# Designing a minibinder against a DUF6984 family protein

The binder covers a surface of strands and neighbouring loops on the target, a DUF6984 family protein from Flavobacteriaceae. Here a patch of aromatic and aliphatic side chains lies beside several acidic ones.

Target sequence: MEAKRDLKIEEYQLLENMLKELKEYDFNLNELKVVDMLDGGMGSLYIVNALKTREERKMNKAIIEKQFYDVDDVPISVSINIDTDGNLFELDIWRVDFNPIINFPKYP

Starting binder, 77 residues: NSLIEVILEAMDRMKDPNFKRDFIRAAKEHPKPMFEFLERILKGKEDKEKEKEELSREYGIPLEFLEALIEVVEERQ

Co-folded model of the target and the binder:
């Protein structure tokens, strides 16, 4: 089981910039803990919740979804998901050919 | 037209975001079976209906996504 850790700078920036586009959500990203998802090198993150374990939580929906491009022009889809309690649940990153990402997506 | 374009177009047809997430999760765990299926249907081989059901059952890929893949491929032929 992967250990929980703090967000990296690039992860924080991606989350922050995408969430700024949403007016109906106001999440505090400070001191978030995450766990690397073992997803073939795509960089997806599980976002830890203080009150519930991962097994107790259920996905609700992606609240924002954006397409980026890796350095070789292969699309990367990025979704921010919330759980059924409305809390941040996952940063889901998917390079569409299912190879590992080359560069972590940067919000322009 | 690349396999990537077929996948992206099939994803655009999916209305339920849970099907998209379920597909992505299943394909990350078992990428080869999905790509082999795409290669076969692009070449016009085998029984697509039986194969999609086996793929869905065996690897958890949503049937709705596999049906969308078939539709996209058939429209391009």
């Amino acid at each position: 089981m992967e250990a929980k850790r703090d967000l990296k700078i690039e992860e924080y920036q991606l989350l922050e910039n995408m969430l700024k586009e949403l007016k109906e959500y106001d999440f505090n990203l400070n001191e978030l803990k995450v766990v690397d998802m073992l997803d073939g090198g795509m960089g997806s993150l599980y976002i830890v919740n203080a009150l519930k374990t991962r097994e107790e939580r259920k996905m609700n929906k992606a609240i924002i979804e954006k397409q980026f491009y890796d350095v070789d022009d292969v699309p990367i889809s990025v979704s921010i998901n919330i759980d059924t309690d409305g809390n941040l649940f996952e940063l889901d990153i998917w390079r569409v050919d299912f190879n590992p990402i080359i560069n972590f997506p940067k919000y322009p | 037209n690349s396999l990537i374009e077929v996948i992206l177009e099939a994803m655009d047809r999916m209305k339920d975001p849970n099907f998209k997430r379920d597909f992505i999760r299943a394909a990350k765990e078992h990428p080869k079976p999905m790509f082999e299926f795409l290669e076969r249907i692009l070449k016009g081989k085998e029984d697509k209906e039986k194969e999609k059901e086996e793929l869905s059952r065996e690897y958890g890929i949503p049937l709705e996504f596999l049906e969308a893949l078939i539709e996209v491929v058939e429209e391009r032929q």

Initially, binder helix 1 rests on the target's Val74, Pro75, Trp94, Val96 and Asp97, while helix 3 meets Asp97 and Phe98. Helix 2 spans both kinds of chemistry, touching the target's aromatic rings and pairing with its Asp39, Glu65, Glu90 and Asp92.

All structures and changes in binding described here come from computer predictions, not from measurements.

## 1. M11Y

M11Y is predicted to stabilize the complex greatly. In binder helix 1, Met11 only packs against the target's Trp94. Tyr11 keeps that contact, lies against the target's Glu65 and hydrogen-bonds to it. Tyrosine probably suits this boundary because it offers a ring to the nonpolar side and a hydroxyl to the acid. The mutation is carried forward.

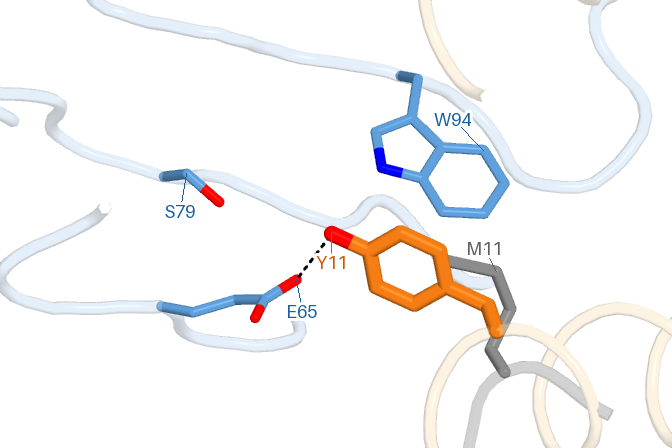
M11Y, with the old side chain in gray, the new one in orange and the target's Glu65, Ser79 and Trp94 in blue. Each close-up shows one of several predicted models, with close polar atoms joined by dashes; the text goes by what most predictions agree on, which may be fewer bonds.

## 2. R21W + A27P + F35M

R21W + A27P + F35M ranks far lower than the best design so far and is dropped. No reliable pose emerges, so only the old contacts can guide us. Binder Arg21 pairs with the target's Glu90, which tryptophan cannot replicate, while binder Ala27 and Phe35 touch the target's Phe98. Proline may also distort helix 2.

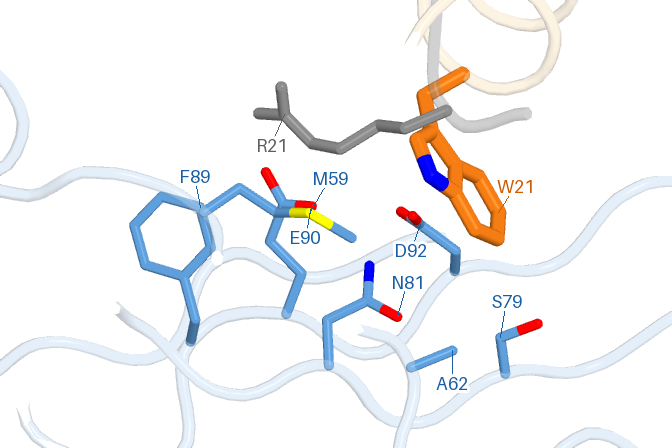
R21W near the target's Met59, Phe89 and Glu90.

## 3. R21W + I24H + R25L

R21W + I24H + R25L underperforms badly in silico and is not kept. Its placement is uncertain. The mutations remove binder arginines that pair with the target's Glu90 and, for Arg25, Asp92, and they replace Ile24 against the target's Trp94. Stripping positive charge from helix 2 plausibly hurts on this acidic surface.

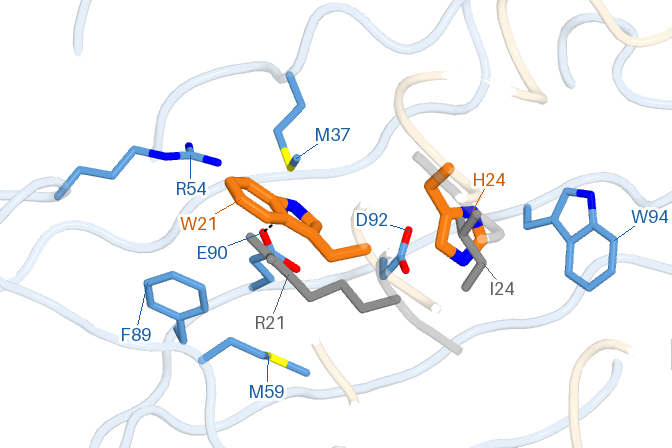
R21W and I24H with the target's Met59, Glu90, Asp92 and Trp94.

## 4. I7V + I24K

I7V + I24K is expected to enhance affinity. Binder Ile24 only packs against the target's Asp92 and Trp94; Lys24 does the same while adding a salt bridge to Asp92 and a hydrogen bond to the target's Ser79. In helix 1, the smaller Val7 touches the target's Trp94 instead of Val96. The lysine is an appealing explanation, but neither mutation is tested alone. Both are carried forward.

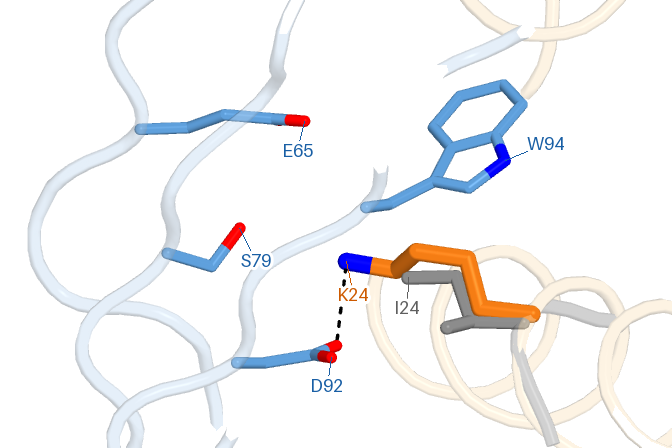
I24K among the target's Glu65, Ser79, Asp92 and Trp94.

## 5. E71D

E71D is predicted to be neutral and is not adopted. Position 71, in binder helix 5, has no lasting contact with the target as either glutamate or aspartate. Shortening it while keeping its charge apparently matters little.

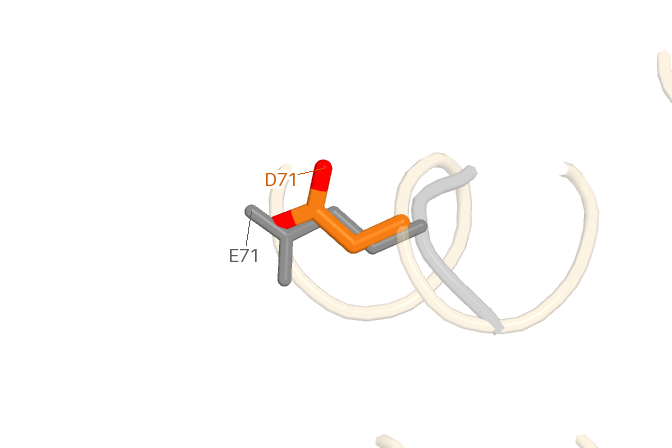
E71D, with no target residue close enough to draw.

## 6. R25V + K28R + M34K

R25V + K28R + M34K is predicted to be strongly deleterious and is discarded, with no dependable pose. Binder Lys28 normally pairs with the target's Asp39 and Asp92 and hydrogen-bonds to its Ser44 and Ile93 backbone, a niche that bulkier arginine may not fit. But the mutant also removes binder Arg25, partner of the target's Glu90, and puts a charge where binder Met34 meets the target's Phe98.

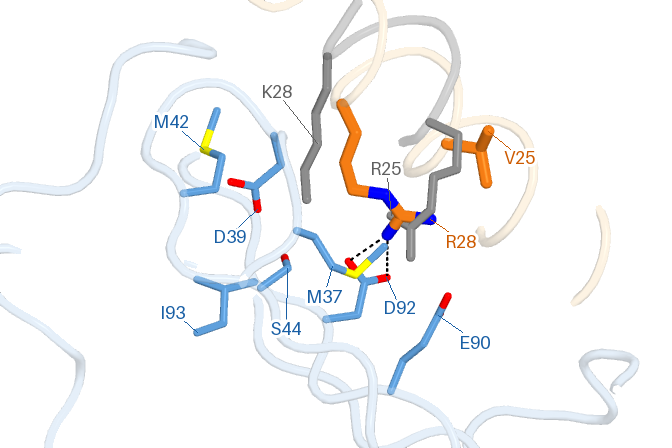
K28R and R25V near the target's Asp39, Ser44, Glu90 and Asp92.

## 7. Y11M + N18Q + A27M

Y11M + N18Q + A27M ranks much lower and is set aside. Binder Met11 still touches the target's Trp94 but gives up Glu65, and binder Lys24 loses its hydrogen bond to the target's Ser79. In helix 2, Gln18 only grazes the target and Met27 keeps the contact with its Phe98. Undoing the gain of mutant 1 is the likeliest cause.

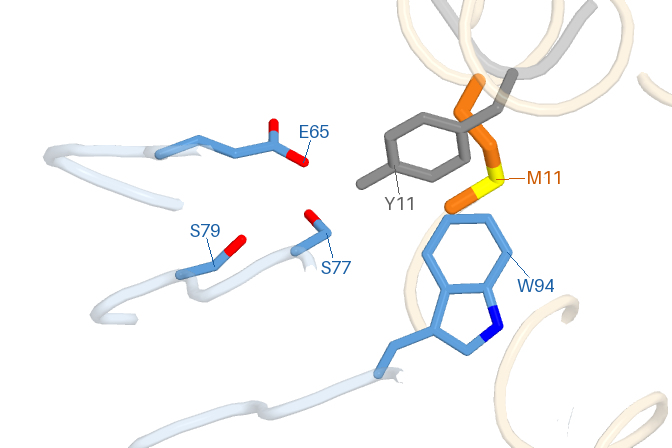
Y11M beside the target's Glu65, Ser77, Ser79 and Trp94.

## 8. I61V

I61V is expected to reduce affinity sharply, so it is not retained. Neither side chain at this binder loop position steadily touches the target. Binder Lys28 loses its packing on the target's Phe98, but the contacts do not explain so large a drop.

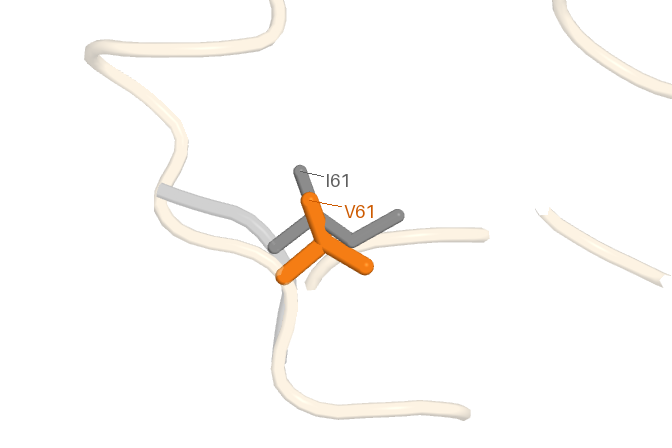
I61V, with no target residue within drawing range.

## 9. A27T

A27T ranks about level with the best design so far, which stays unchanged. In helix 2, Thr27 packs against the target's Phe98 as alanine does and adds a hydrogen bond to its Trp94. Binder Ile4 and Val7 gain packing while Leu8, Phe23 and Lys28 lose some, so the changes may cancel. A new hydrogen bond does not guarantee progress.

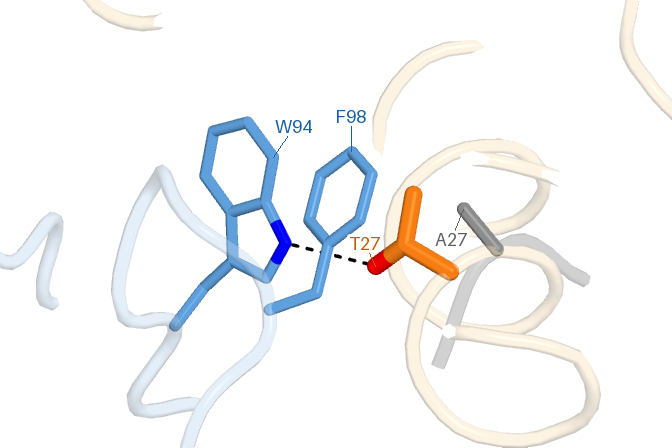
A27T next to the target's Trp94 and Phe98.

## 10. Y11F

Y11F is predicted to destabilize the complex severely and is dropped. Phenylalanine keeps the ring at binder position 11 and lacks only the hydroxyl that bonds to the target's Glu65. Although the mutant's pose is unresolved, this clean comparison suggests that the hydroxyl is central to tyrosine's advantage.

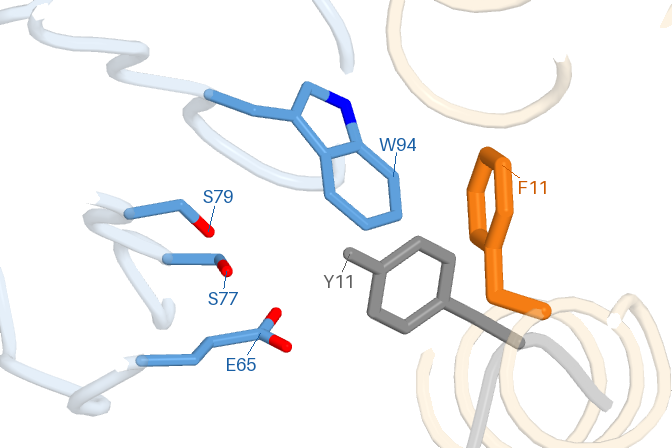
Y11F with the target's Glu65, Ser77, Ser79 and Trp94.

## 11. I4K + K28P

I4K + K28P underperforms by a wide margin in silico and is not kept. In helix 1, Lys4 still packs against the target's Val96 and Asp97. Binder Pro28, however, makes no stable contact, forfeiting the lysine's whole network around the target's Asp39 and Asp92. That loss, perhaps with a bend in helix 2, probably dominates, though binder Asp12 also approaches the like-charged Glu65 of the target.

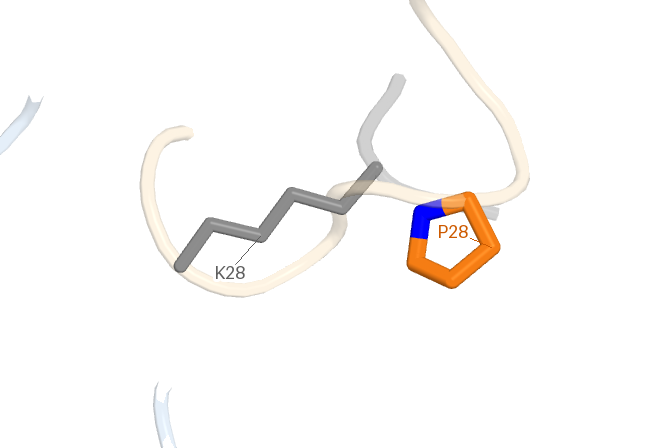
K28P, with the old binder laid onto the new pose and no target residue near enough to draw.

## 12. F23Y + K24R + R25L

F23Y + K24R + R25L ranks far lower and is discarded. All the changes lie in binder helix 2. Tyr23 keeps the target's Trp94 but loses Phe98; Arg24 preserves the salt bridge to the target's Asp92 but not the hydrogen bond to Ser79; Leu25 abandons the target's Glu90. Any of these losses could contribute.

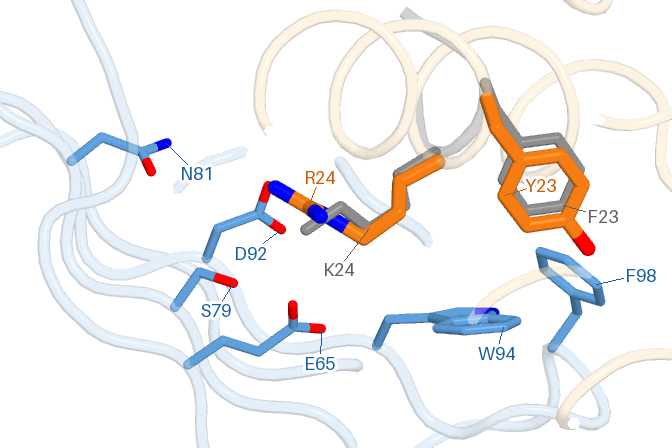
K24R and F23Y with the target's Ser79, Asp92, Trp94 and Phe98.

## 13. N18G

N18G is expected to leave affinity essentially unchanged and is not adopted. In binder helix 2, Asn18 merely brushes the target's Met59 and Asn60, and glycine makes no persistent contact. There seems to be little to lose at this edge.

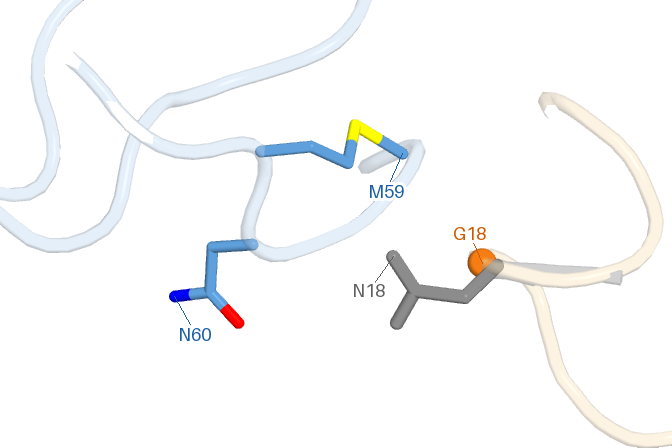
N18G near the target's Met59 and Asn60.

## 14. K24Y + P31I

K24Y + P31I is predicted to be highly deleterious and is set aside. No trustworthy pose is found. Tyrosine cannot supply the charge with which binder Lys24 pairs with the target's Asp92, and its ring may crowd the site. Replacing Pro31, which touches the target's Phe98 from helix 3, could also be responsible.

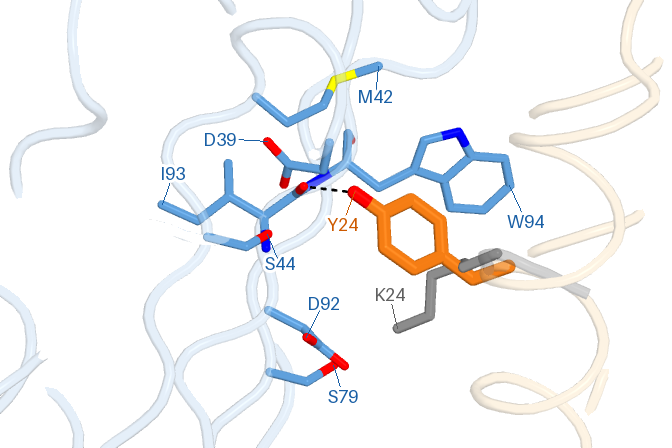
K24Y near the target's Ser79, Asp92 and Trp94.

## 15. Y11L

Y11L is expected to reduce affinity greatly and is dropped, again without a well-defined pose. Leucine at binder position 11 offers neither a ring for the target's Trp94 nor a hydrogen-bond donor for its Glu65. As with methionine and phenylalanine, nonpolar bulk appears to be a poor substitute for tyrosine.

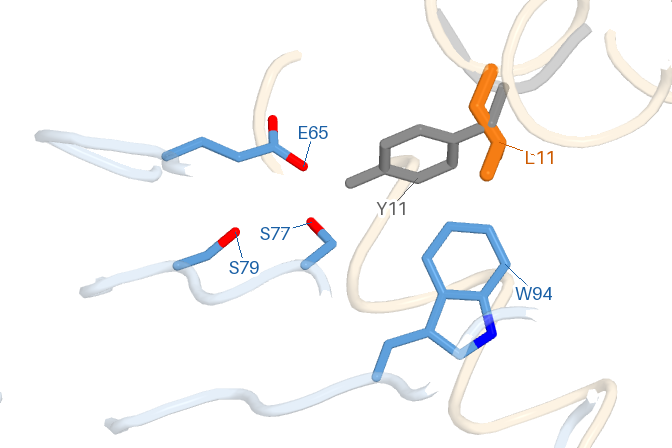
Y11L laid onto the earlier design's pose, with the target's Glu65 and Trp94.

## 16. L8V + P17V + K24M

L8V + P17V + K24M underperforms heavily in silico and is not retained. Binder Met24 still packs against the target's Trp94 but loses Asp92 and Ser79, consistent with a need for lysine's charged tip. However, binder Val8 also trades the target's Pro75 and Trp94 for Val96. Binder Val17 touches the target's Lys61 just as proline does.

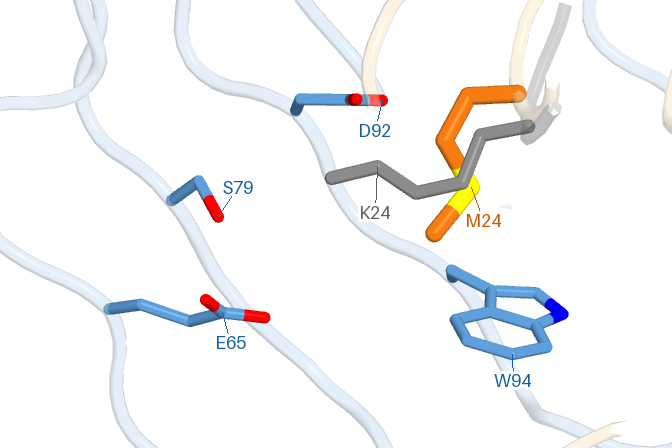
K24M among the target's Glu65, Ser79, Asp92 and Trp94.

## 17. A27T + R57E + I61V

A27T + R57E + I61V outperforms the best design so far in silico, and all three mutations are carried forward. Binder Thr27 again adds a hydrogen bond to the target's Trp94 while packing against Phe98. Positions 57, in binder helix 4, and 61 have no steady target contact before or after.

Alone, A27T is predicted to be neutral and I61V strongly deleterious, while R57E is never isolated. The contacts do not account for the gain, which belongs to the combination.

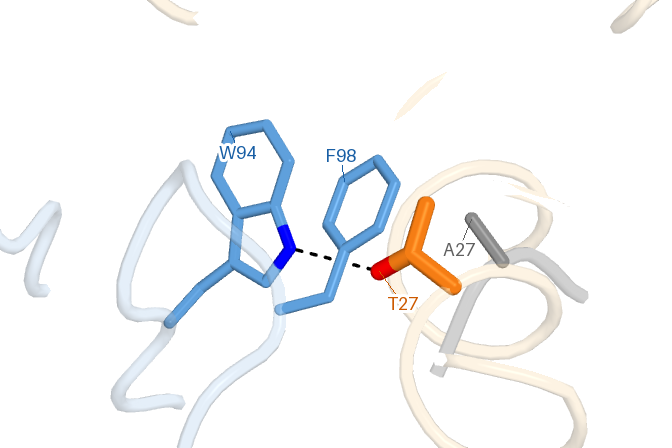
A27T with the target's Trp94 and Phe98.

## 18. I4A

I4A ranks lower and is not kept. In binder helix 1, Ile4 covers the target's Val74, Pro75 and Val96, whereas alanine scarcely reaches Val96. Binder Leu8 also loses contact with that valine. A methyl group is probably too small for this nonpolar patch.

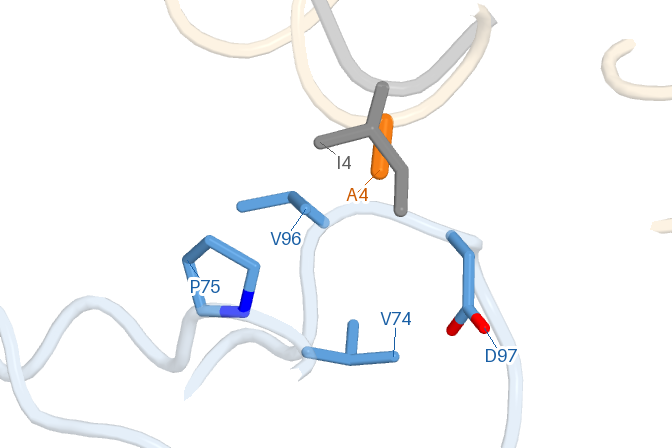
I4A beside the target's Val74, Pro75, Val96 and Asp97.

## What the target wants from a binder

The best design overall is mutant 17, carrying I7V + M11Y + I24K + A27T + R57E + I61V. It ranks far higher than the start, and its interface is predicted with confidence.

Final sequence: NSLIEVVLEAYDRMKDPNFKRDFKRATKEHPKPMFEFLERILKGKEDKEKEKEELSEEYGVPLEFLEALIEVVEERQ

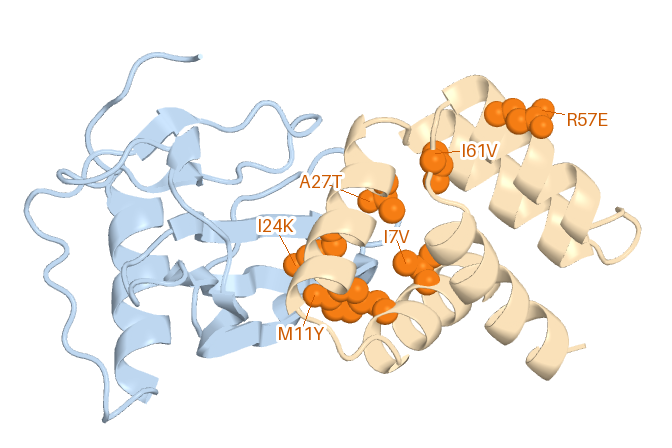
The final complex, with the target in pale blue, the binder in pale orange and side chains that differ from the start as orange spheres.

The predictions most clearly favor tyrosine at binder position 11, with its ring on the target's Trp94 and its hydroxyl on Glu65. They also favor positive charge along helix 2: Lys24 for the target's Asp92 and Ser79, Lys28 for its Asp39, Asp92 and Ser44, and Arg21 and Arg25 for its Glu90. The evidence for these charges comes from combined mutations, so their separate contributions remain uncertain.

Around this core, the modelled interface uses nonpolar side chains. Binder Ile4 and Leu8 cover the target's Pro75 and Val96, while binder Val7, Phe23, Met34 and Leu38 surround the target's Trp94 and Phe98. Binder position 27 accepts alanine or threonine, and positions 18 and 71 tolerate the single changes tried.

The predictions argue against removing the hydroxyl of binder Tyr11, shrinking Ile4 to alanine, neutralizing the basic residues of helix 2, or putting proline at position 27 or 28. Even swapping lysine for arginine at 24 or 28 deserves caution, since both swaps appear only in mutants that rank far lower.